Researcher: This site on the hydrogenase maturation factor HypA from Actinomycetota asks a minibinder to satisfy a strand's backbone hydrogen bonds and cover hydrophobic side chains set among charged ones.

The target is: MHELSIAQSMVDAVLEQTATDRVVAVHLELGKLSGVEVDSIRFCFDVVTRGTRLEGARLSIEQPAGQGRCRRCGTRFPVTSLLSECSCGSLDVELSSGDQVRIRHVEVKRDVRDLRV

The starting binder is: FLSPEERAQAKDYTDKDGNVWKALLRVDENGNPYAYFVLEDPDAIHVVDWYPDGKEPRVIIPFLA

Predicted structure:
């Protein structure tokens, strides 16, 4: 019960934030340490969006690495798995990011032709 | 969405519905200028990238966390 629940929450949030606009694209940030499978979330998104203003929208996904700091030597480095090891050999690594699942922005269809220079 | 320097340089632009946008010129990765409009609504921020060469404008609603 992960990707379907996430997809439903994401779609609900987009529908609330976009009022009545047709949604063209959703940009998702999916941290590499989140445990969410990209192919699964894409499939669930397609299913959940049927019959909504998001139907047919592109789902653009970024997968940023986490950020770790070694407590032994203080080195900061990107982390892509929970078993990451510092270059000094220590496994005592403090994680500050990498498990996020959030919408960064959406693109909508809206007439803006009255915005001219 | 706007740096303090950009906010100081941006001009106010009122649309047909009375909304006031901050507007300024930006340059894309190829060096081509485009108009950058930001409407800071208490409930949401709207961003429009408006291209003078006839490309379809991008209308973006950022999600603030």
């Amino acid at each position: 019960m992960h990707e379907l629940s996430i997809a439903q929450s994401m779609v609900d949030a987009v529908l609330e934030q976009t009022a009545t606009d047709r949604v063209v694209a959703v940009h998702l940030e999916l941290g590499k340490l989140s445990g969410v499978e990209v192919d699964s979330i894409r499939f669930c998104f397609d299913v959940v969006t049927r019959g909504t203003r998001l139907e047919g929208a592109r789902l653009s996904i970024e997968q940023p690495a986490g950020q770790g700091r070694c407590r032994r030597c203080g080195t900061r480095f990107p982390v892509t798995s929970l078993l990451s090891e510092c270059s000094c050999g220590s496994l005592d690594v403090e994680l500050s990011s990498g498990d996020q699942v959030r919408i960064r922005h959406v693109e909508v269809k809206r007439d803006v032709r009255d915005l001219r220079v | 969405f706007l740096s303090p320097e950009e906010r100081a340089q941006a001009k106010d632009y009122t649309d047909k519905d009375g909304n006031v946008w901050k507007a300024l010129l930006r340059v894309d990765e190829n060096g081509n200028p485009y108009a950058y409009f930001v409407l800071e609504d208490p409930d949401a921020i709207h961003v429009v990238d408006w291209y003078p060469d006839g490309k379809e404008p991008r209308v973006i609603i950022p999600f603030l966390a």

How do they meet?

Modeller: All structures here are predicted, and every binding outcome is computed from them rather than measured. The binder's fifth strand pairs with a target strand, with binder V59, I61 and F63 making backbone hydrogen bonds to target V108, V106 and R104. Binder Y13, W21 and F37 gather around target L115.

Researcher: Taking that as the working design, what do the binder mutations F37I and R58P do?

Modeller: Computed binding goes down. Binder F37 rests against target L115, and binder R58 forms a salt bridge with target E107. Proline removes that charge and restricts the backbone, but the candidate cannot be placed reliably, and neither mutation can be blamed alone.

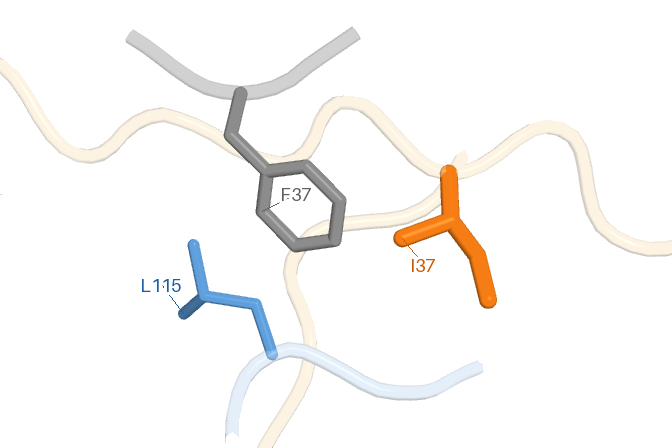
F37I is overlaid on the earlier pose beside target L115, with the old side chain gray, the new one orange and the target blue. Dashes in these pictures mark polar contacts in a single prediction; the text counts only contacts that most of the models share.

Researcher: What about I61L with F63S?

Modeller: This pair lowers computed binding. Binder I61 touches target T18 and V108, while F63 spans a target helix and strand, including V14 and V106. Serine probably cannot replace that hydrophobic cover, though the new pose is uncertain and both mutations could contribute.

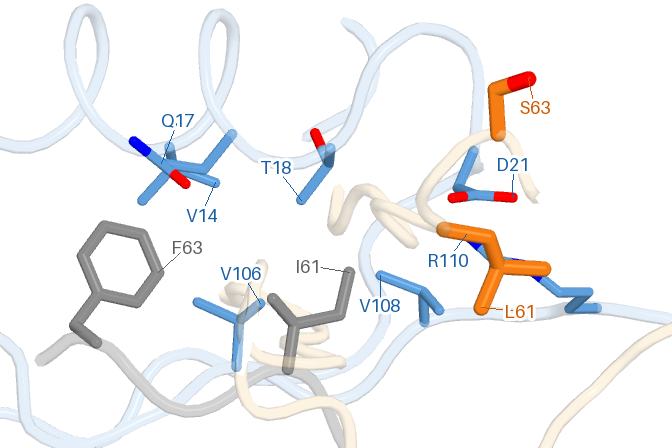
I61L and F63S are overlaid on the earlier pose near target V14, T18, V106 and V108.

Researcher: And P62Y with A65Q, near the binder's C-terminus?

Modeller: Computed binding goes up sharply, and this becomes the working design. Binder P62 only grazes target R104 and H105, whereas Y62 lies against H105. Q65 reaches target R102, where alanine has no lasting contact. Added contact may help, as may freeing a strand of proline, but the two mutations are not separated here.

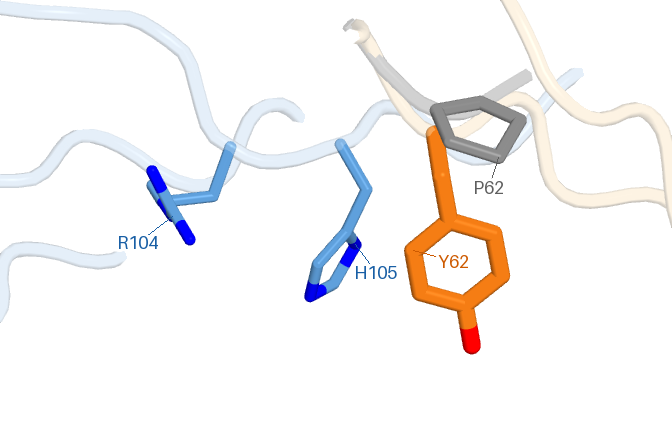
P62Y is shown with target R104 and H105.

Researcher: How do D41E and G54E fare?

Modeller: They raise computed binding, and both are carried forward. Neither position, in the third strand and a loop respectively, holds a target contact before or after. Elsewhere, binder K16 gains a hydrogen bond to the backbone of target D111, and binder D15 no longer sits near the like-charged target D114. Any explanation is indirect.

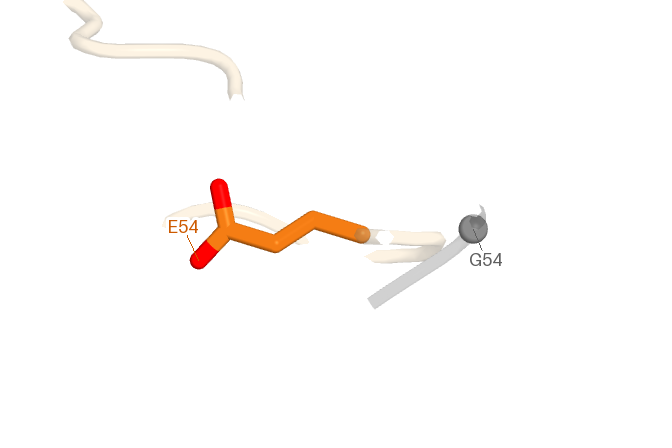
G54E is shown with no target residue close enough to draw.

Researcher: What happens with I60V in the fifth strand?

Modeller: Computed binding stays about level, and the working design keeps I60. Both side chains touch target H105, so isoleucine's extra carbon appears to matter little.

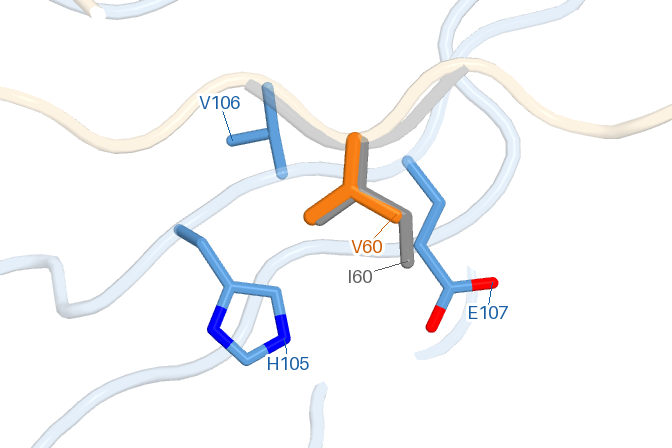
I60V appears beside target H105, V106 and E107.

Researcher: And I61L by itself?

Modeller: Computed binding goes down. Leucine keeps the backbone bond to target V106 and the contact with V108, but loses isoleucine's packing against V106. The two are the same size, which suggests that the position of the branch matters.

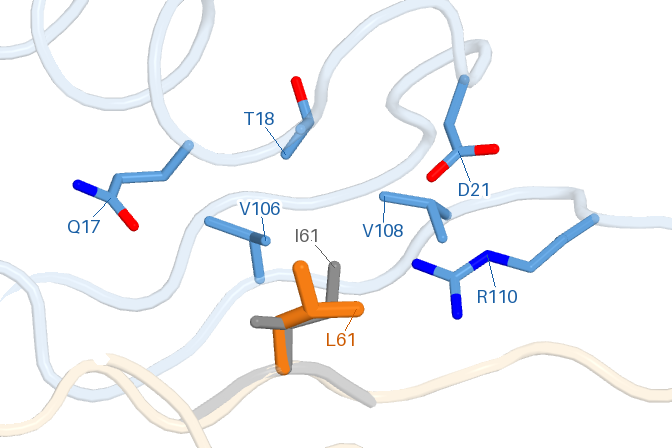
I61L is shown among target T18, V106 and V108.

Researcher: What comes of K16R with V59K?

Modeller: Computed binding drops steeply. In its loop, binder R16 still touches target D114 but lacks lysine's bond to the D111 backbone. K59 keeps valine's strand pairing, yet puts a positive charge beside target R110, which loses its hydrogen bond with binder H46. Repulsion is plausible, although K16R may share the cost.

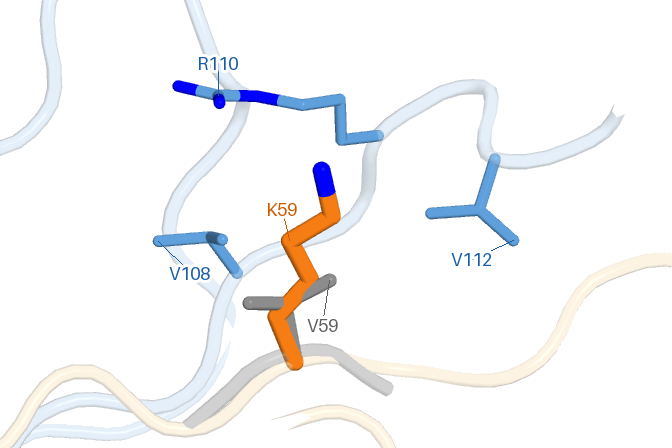
V59K is shown with target V108, R110 and V112.

Researcher: How does Y62R compare with the working design?

Modeller: It takes computed binding down. Arginine touches target H105 as tyrosine does, but sits near the positive target R104, so repulsion is a likely cause.

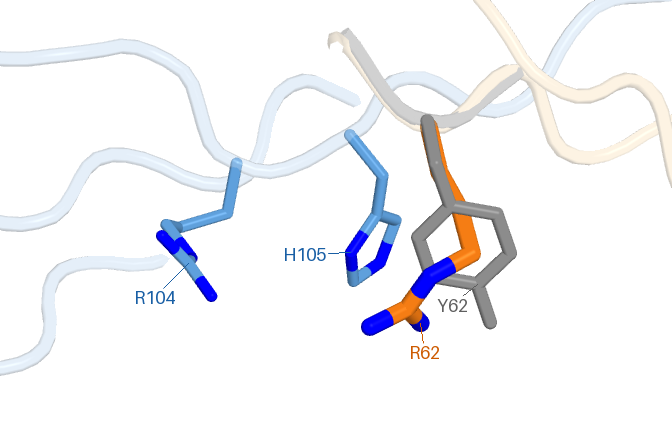
Y62R appears next to target R104 and H105.

Researcher: What about V59I together with I61Y?

Modeller: Computed binding goes far down. Binder I59 keeps valine's contacts, and Y61 adds contacts with target Q17 and T18, plus hydrogen bonds to D21 and R110. However, binder H46 loses its bond to R110, and binder R58 loses contact with target V24. The extra bulk may disturb neighbouring interactions more than the new ones repay.

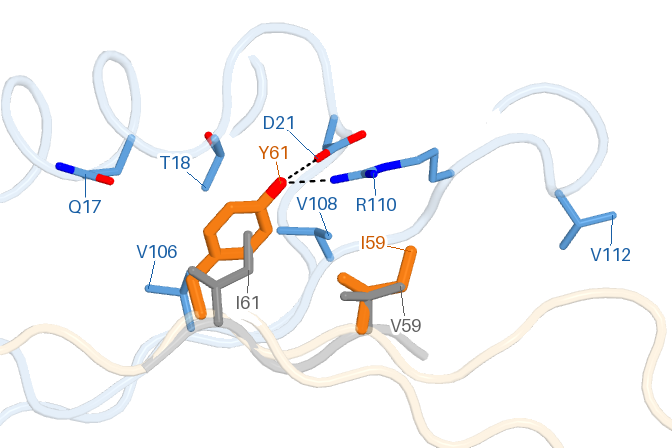
I61Y and V59I are shown with target Q17, T18, D21, V108 and R110.

Researcher: And V59I paired with W50F, in the fourth strand?

Modeller: That candidate's computed binding goes down. Binder F50 retains tryptophan's contacts with target V112 and R116, trading R113 for L115, while I59 adds a contact with V112. These changes do not clearly explain the decline or assign it to either mutation.

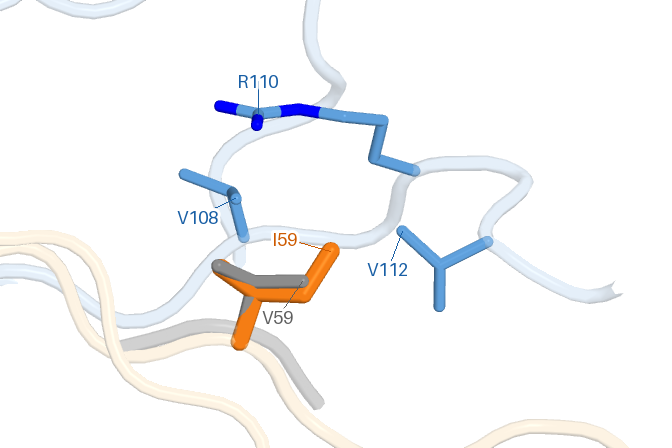
V59I is drawn beside target V108, R110 and V112.

Researcher: What do V59M and I61L do together?

Modeller: They send computed binding down sharply. Binder V59 and I61 sit against target V106, V108 and R110, but the candidate has no dependable pose for comparison. Since I61L alone costs less, the long, flexible methionine probably adds to the loss.

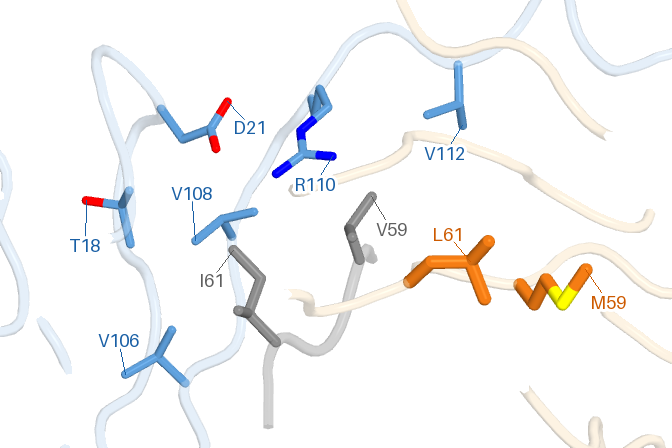
I61L and V59M are overlaid on the earlier pose near target V106, V108 and R110.

Researcher: How about Q65W at the binder's tip?

Modeller: Computed binding falls. Tryptophan gives up glutamine's contact with target R102 and lies against A13 and I103 instead. That hydrophobic contact seems a poor exchange for a polar side chain beside the arginine.

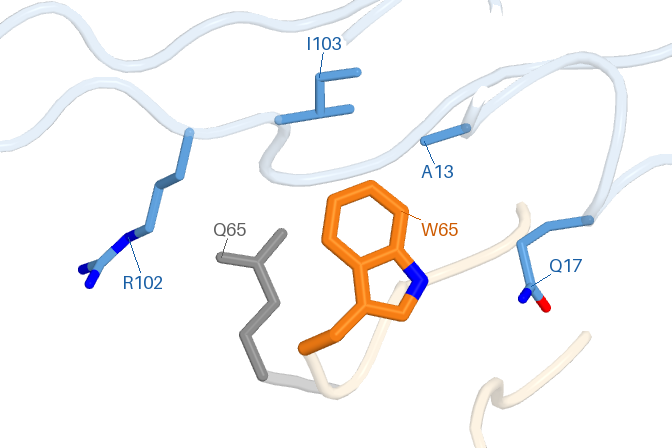
Q65W is shown with target A13, R102 and I103.

Researcher: And Q65E?

Modeller: Computed binding is essentially unchanged, so Q65 stays. Glutamate keeps the contact with target R102 and adds a salt bridge to it. Meanwhile, binder R58 loses its bridge to target E107 and binder W50 leaves target R113, which may offset the gain.

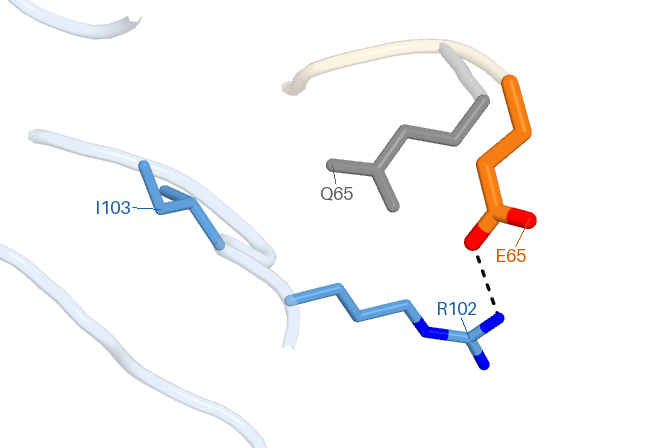
Q65E appears beside target R102 and I103.

Researcher: What follows from E54Q with Y62Q?

Modeller: Computed binding goes down. Binder position 54 still has no stable target contact, and Q62 touches target H105 as tyrosine does. Elsewhere, binder Y13 and W50 lose contacts with target L115 and R113 respectively, and binder D15 approaches target D114. The mutated positions' own contacts leave the result unexplained.

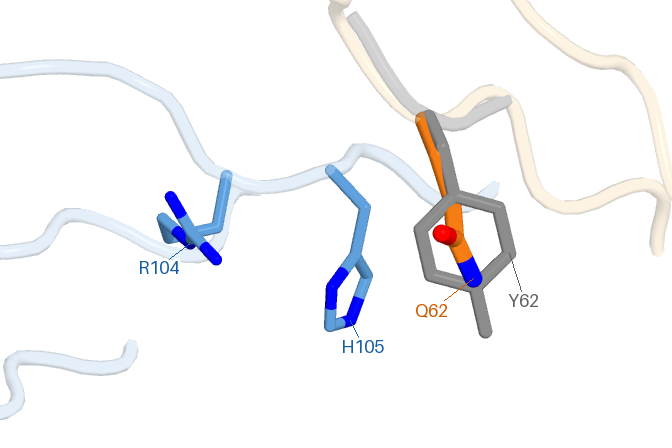
Y62Q is drawn with target R104 and H105.

Researcher: What does Y13V do in the first strand?

Modeller: Computed binding goes up, and V13 joins the working design. Like tyrosine, it touches target L115. A compact, strand-favoring hydrophobic residue may fit there more easily, but the contacts show no clear cause, and binder D15 even comes near the like-charged target D114.

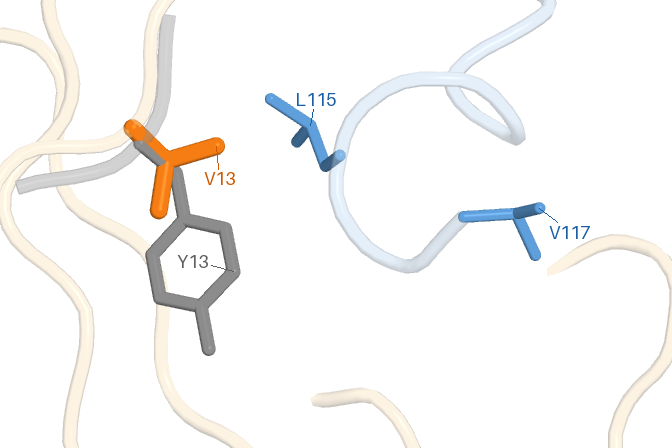
Y13V is shown beside target L115 and V117.

Researcher: And E41K with V59A?

Modeller: The pair brings computed binding far down. Binder position 41 only brushes target Q17 with either charge. A59 keeps the backbone bond to target V108 but loses valine's packing against it. An underfilled space is a reasonable inference, though the charge reversal may also count.

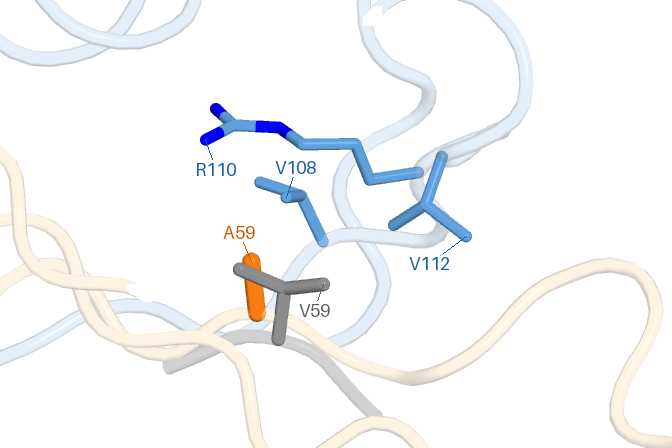
V59A appears with target V108, R110 and V112.

Researcher: What about V59W alone?

Modeller: Computed binding goes down by a wide margin. Tryptophan keeps valine's contacts and adds target V112, but binder K16 and H46 lose hydrogen bonds to target D114 and R110, and binder A44 parts from target Q17. The large ring probably pushes the surrounding interface out of place.

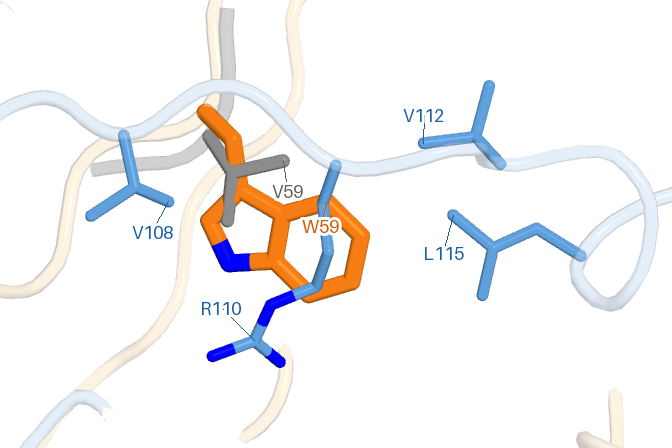
V59W is shown among target V108, R110, V112 and L115.

Researcher: How does Y62N fare?

Modeller: Computed binding holds roughly steady, and Y62 stays. Asparagine only skims target R104 and H105, so tyrosine's firmer contact with H105 appears dispensable. The earlier gain may owe more to removing proline or adding Q65.

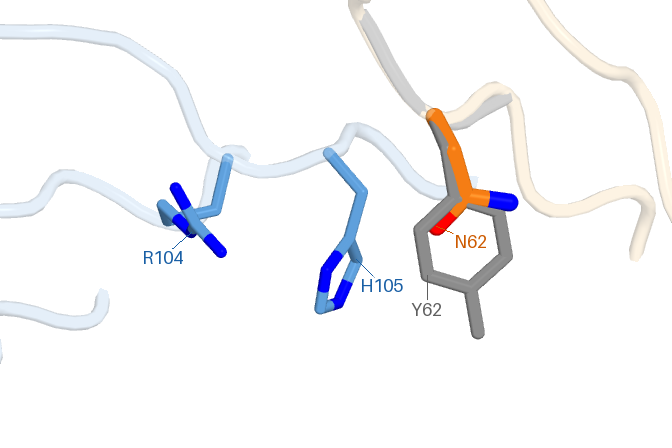
Y62N is drawn near target R104 and H105.

Researcher: Which candidate is best overall?

Modeller: It is the working design carrying Y13V, D41E, G54E, P62Y and A65Q. Its computed binding is far above the start's, and its interface is predicted with confidence.

Its sequence is: FLSPEERAQAKDVTDKDGNVWKALLRVDENGNPYAYFVLEEPDAIHVVDWYPDEKEPRVIIYFLQ

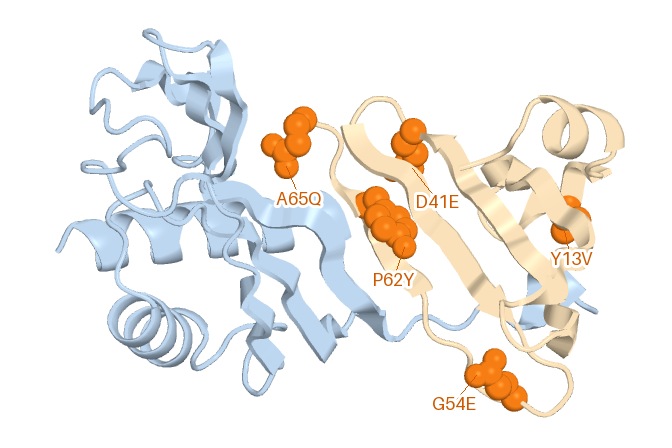
The whole final complex shows the target in pale blue and the binder in pale orange, with side chains that differ from the start as orange spheres.

Researcher: What does this target want from a binder?

Modeller: The predictions favor a strand paired with target R104, V106 and V108, bearing closely fitted hydrophobic side chains. Valine does best at binder position 59 and isoleucine at 61. Every candidate altering either has lower computed binding, although only V59W and I61L isolate the effect. Binder F63 covers the space between target helix and strand, though it is never changed alone.

Around target L115, they favor a hydrophobic cluster of binder V13, W21 and F37, with binder W50 against target V112 and binder H46 bonded to target R110. Binder position 60 accepts isoleucine or valine, 62 tyrosine or asparagine, and 65 glutamine or glutamate facing target R102. Binder E41 and E54 are favored as a pair, without a clear contact to explain it.

The predictions argue against positive charge beside target R104 and probably R110, against tryptophan at binder position 65, and against bulk in the paired strand that gains contacts at the expense of neighbouring hydrogen bonds.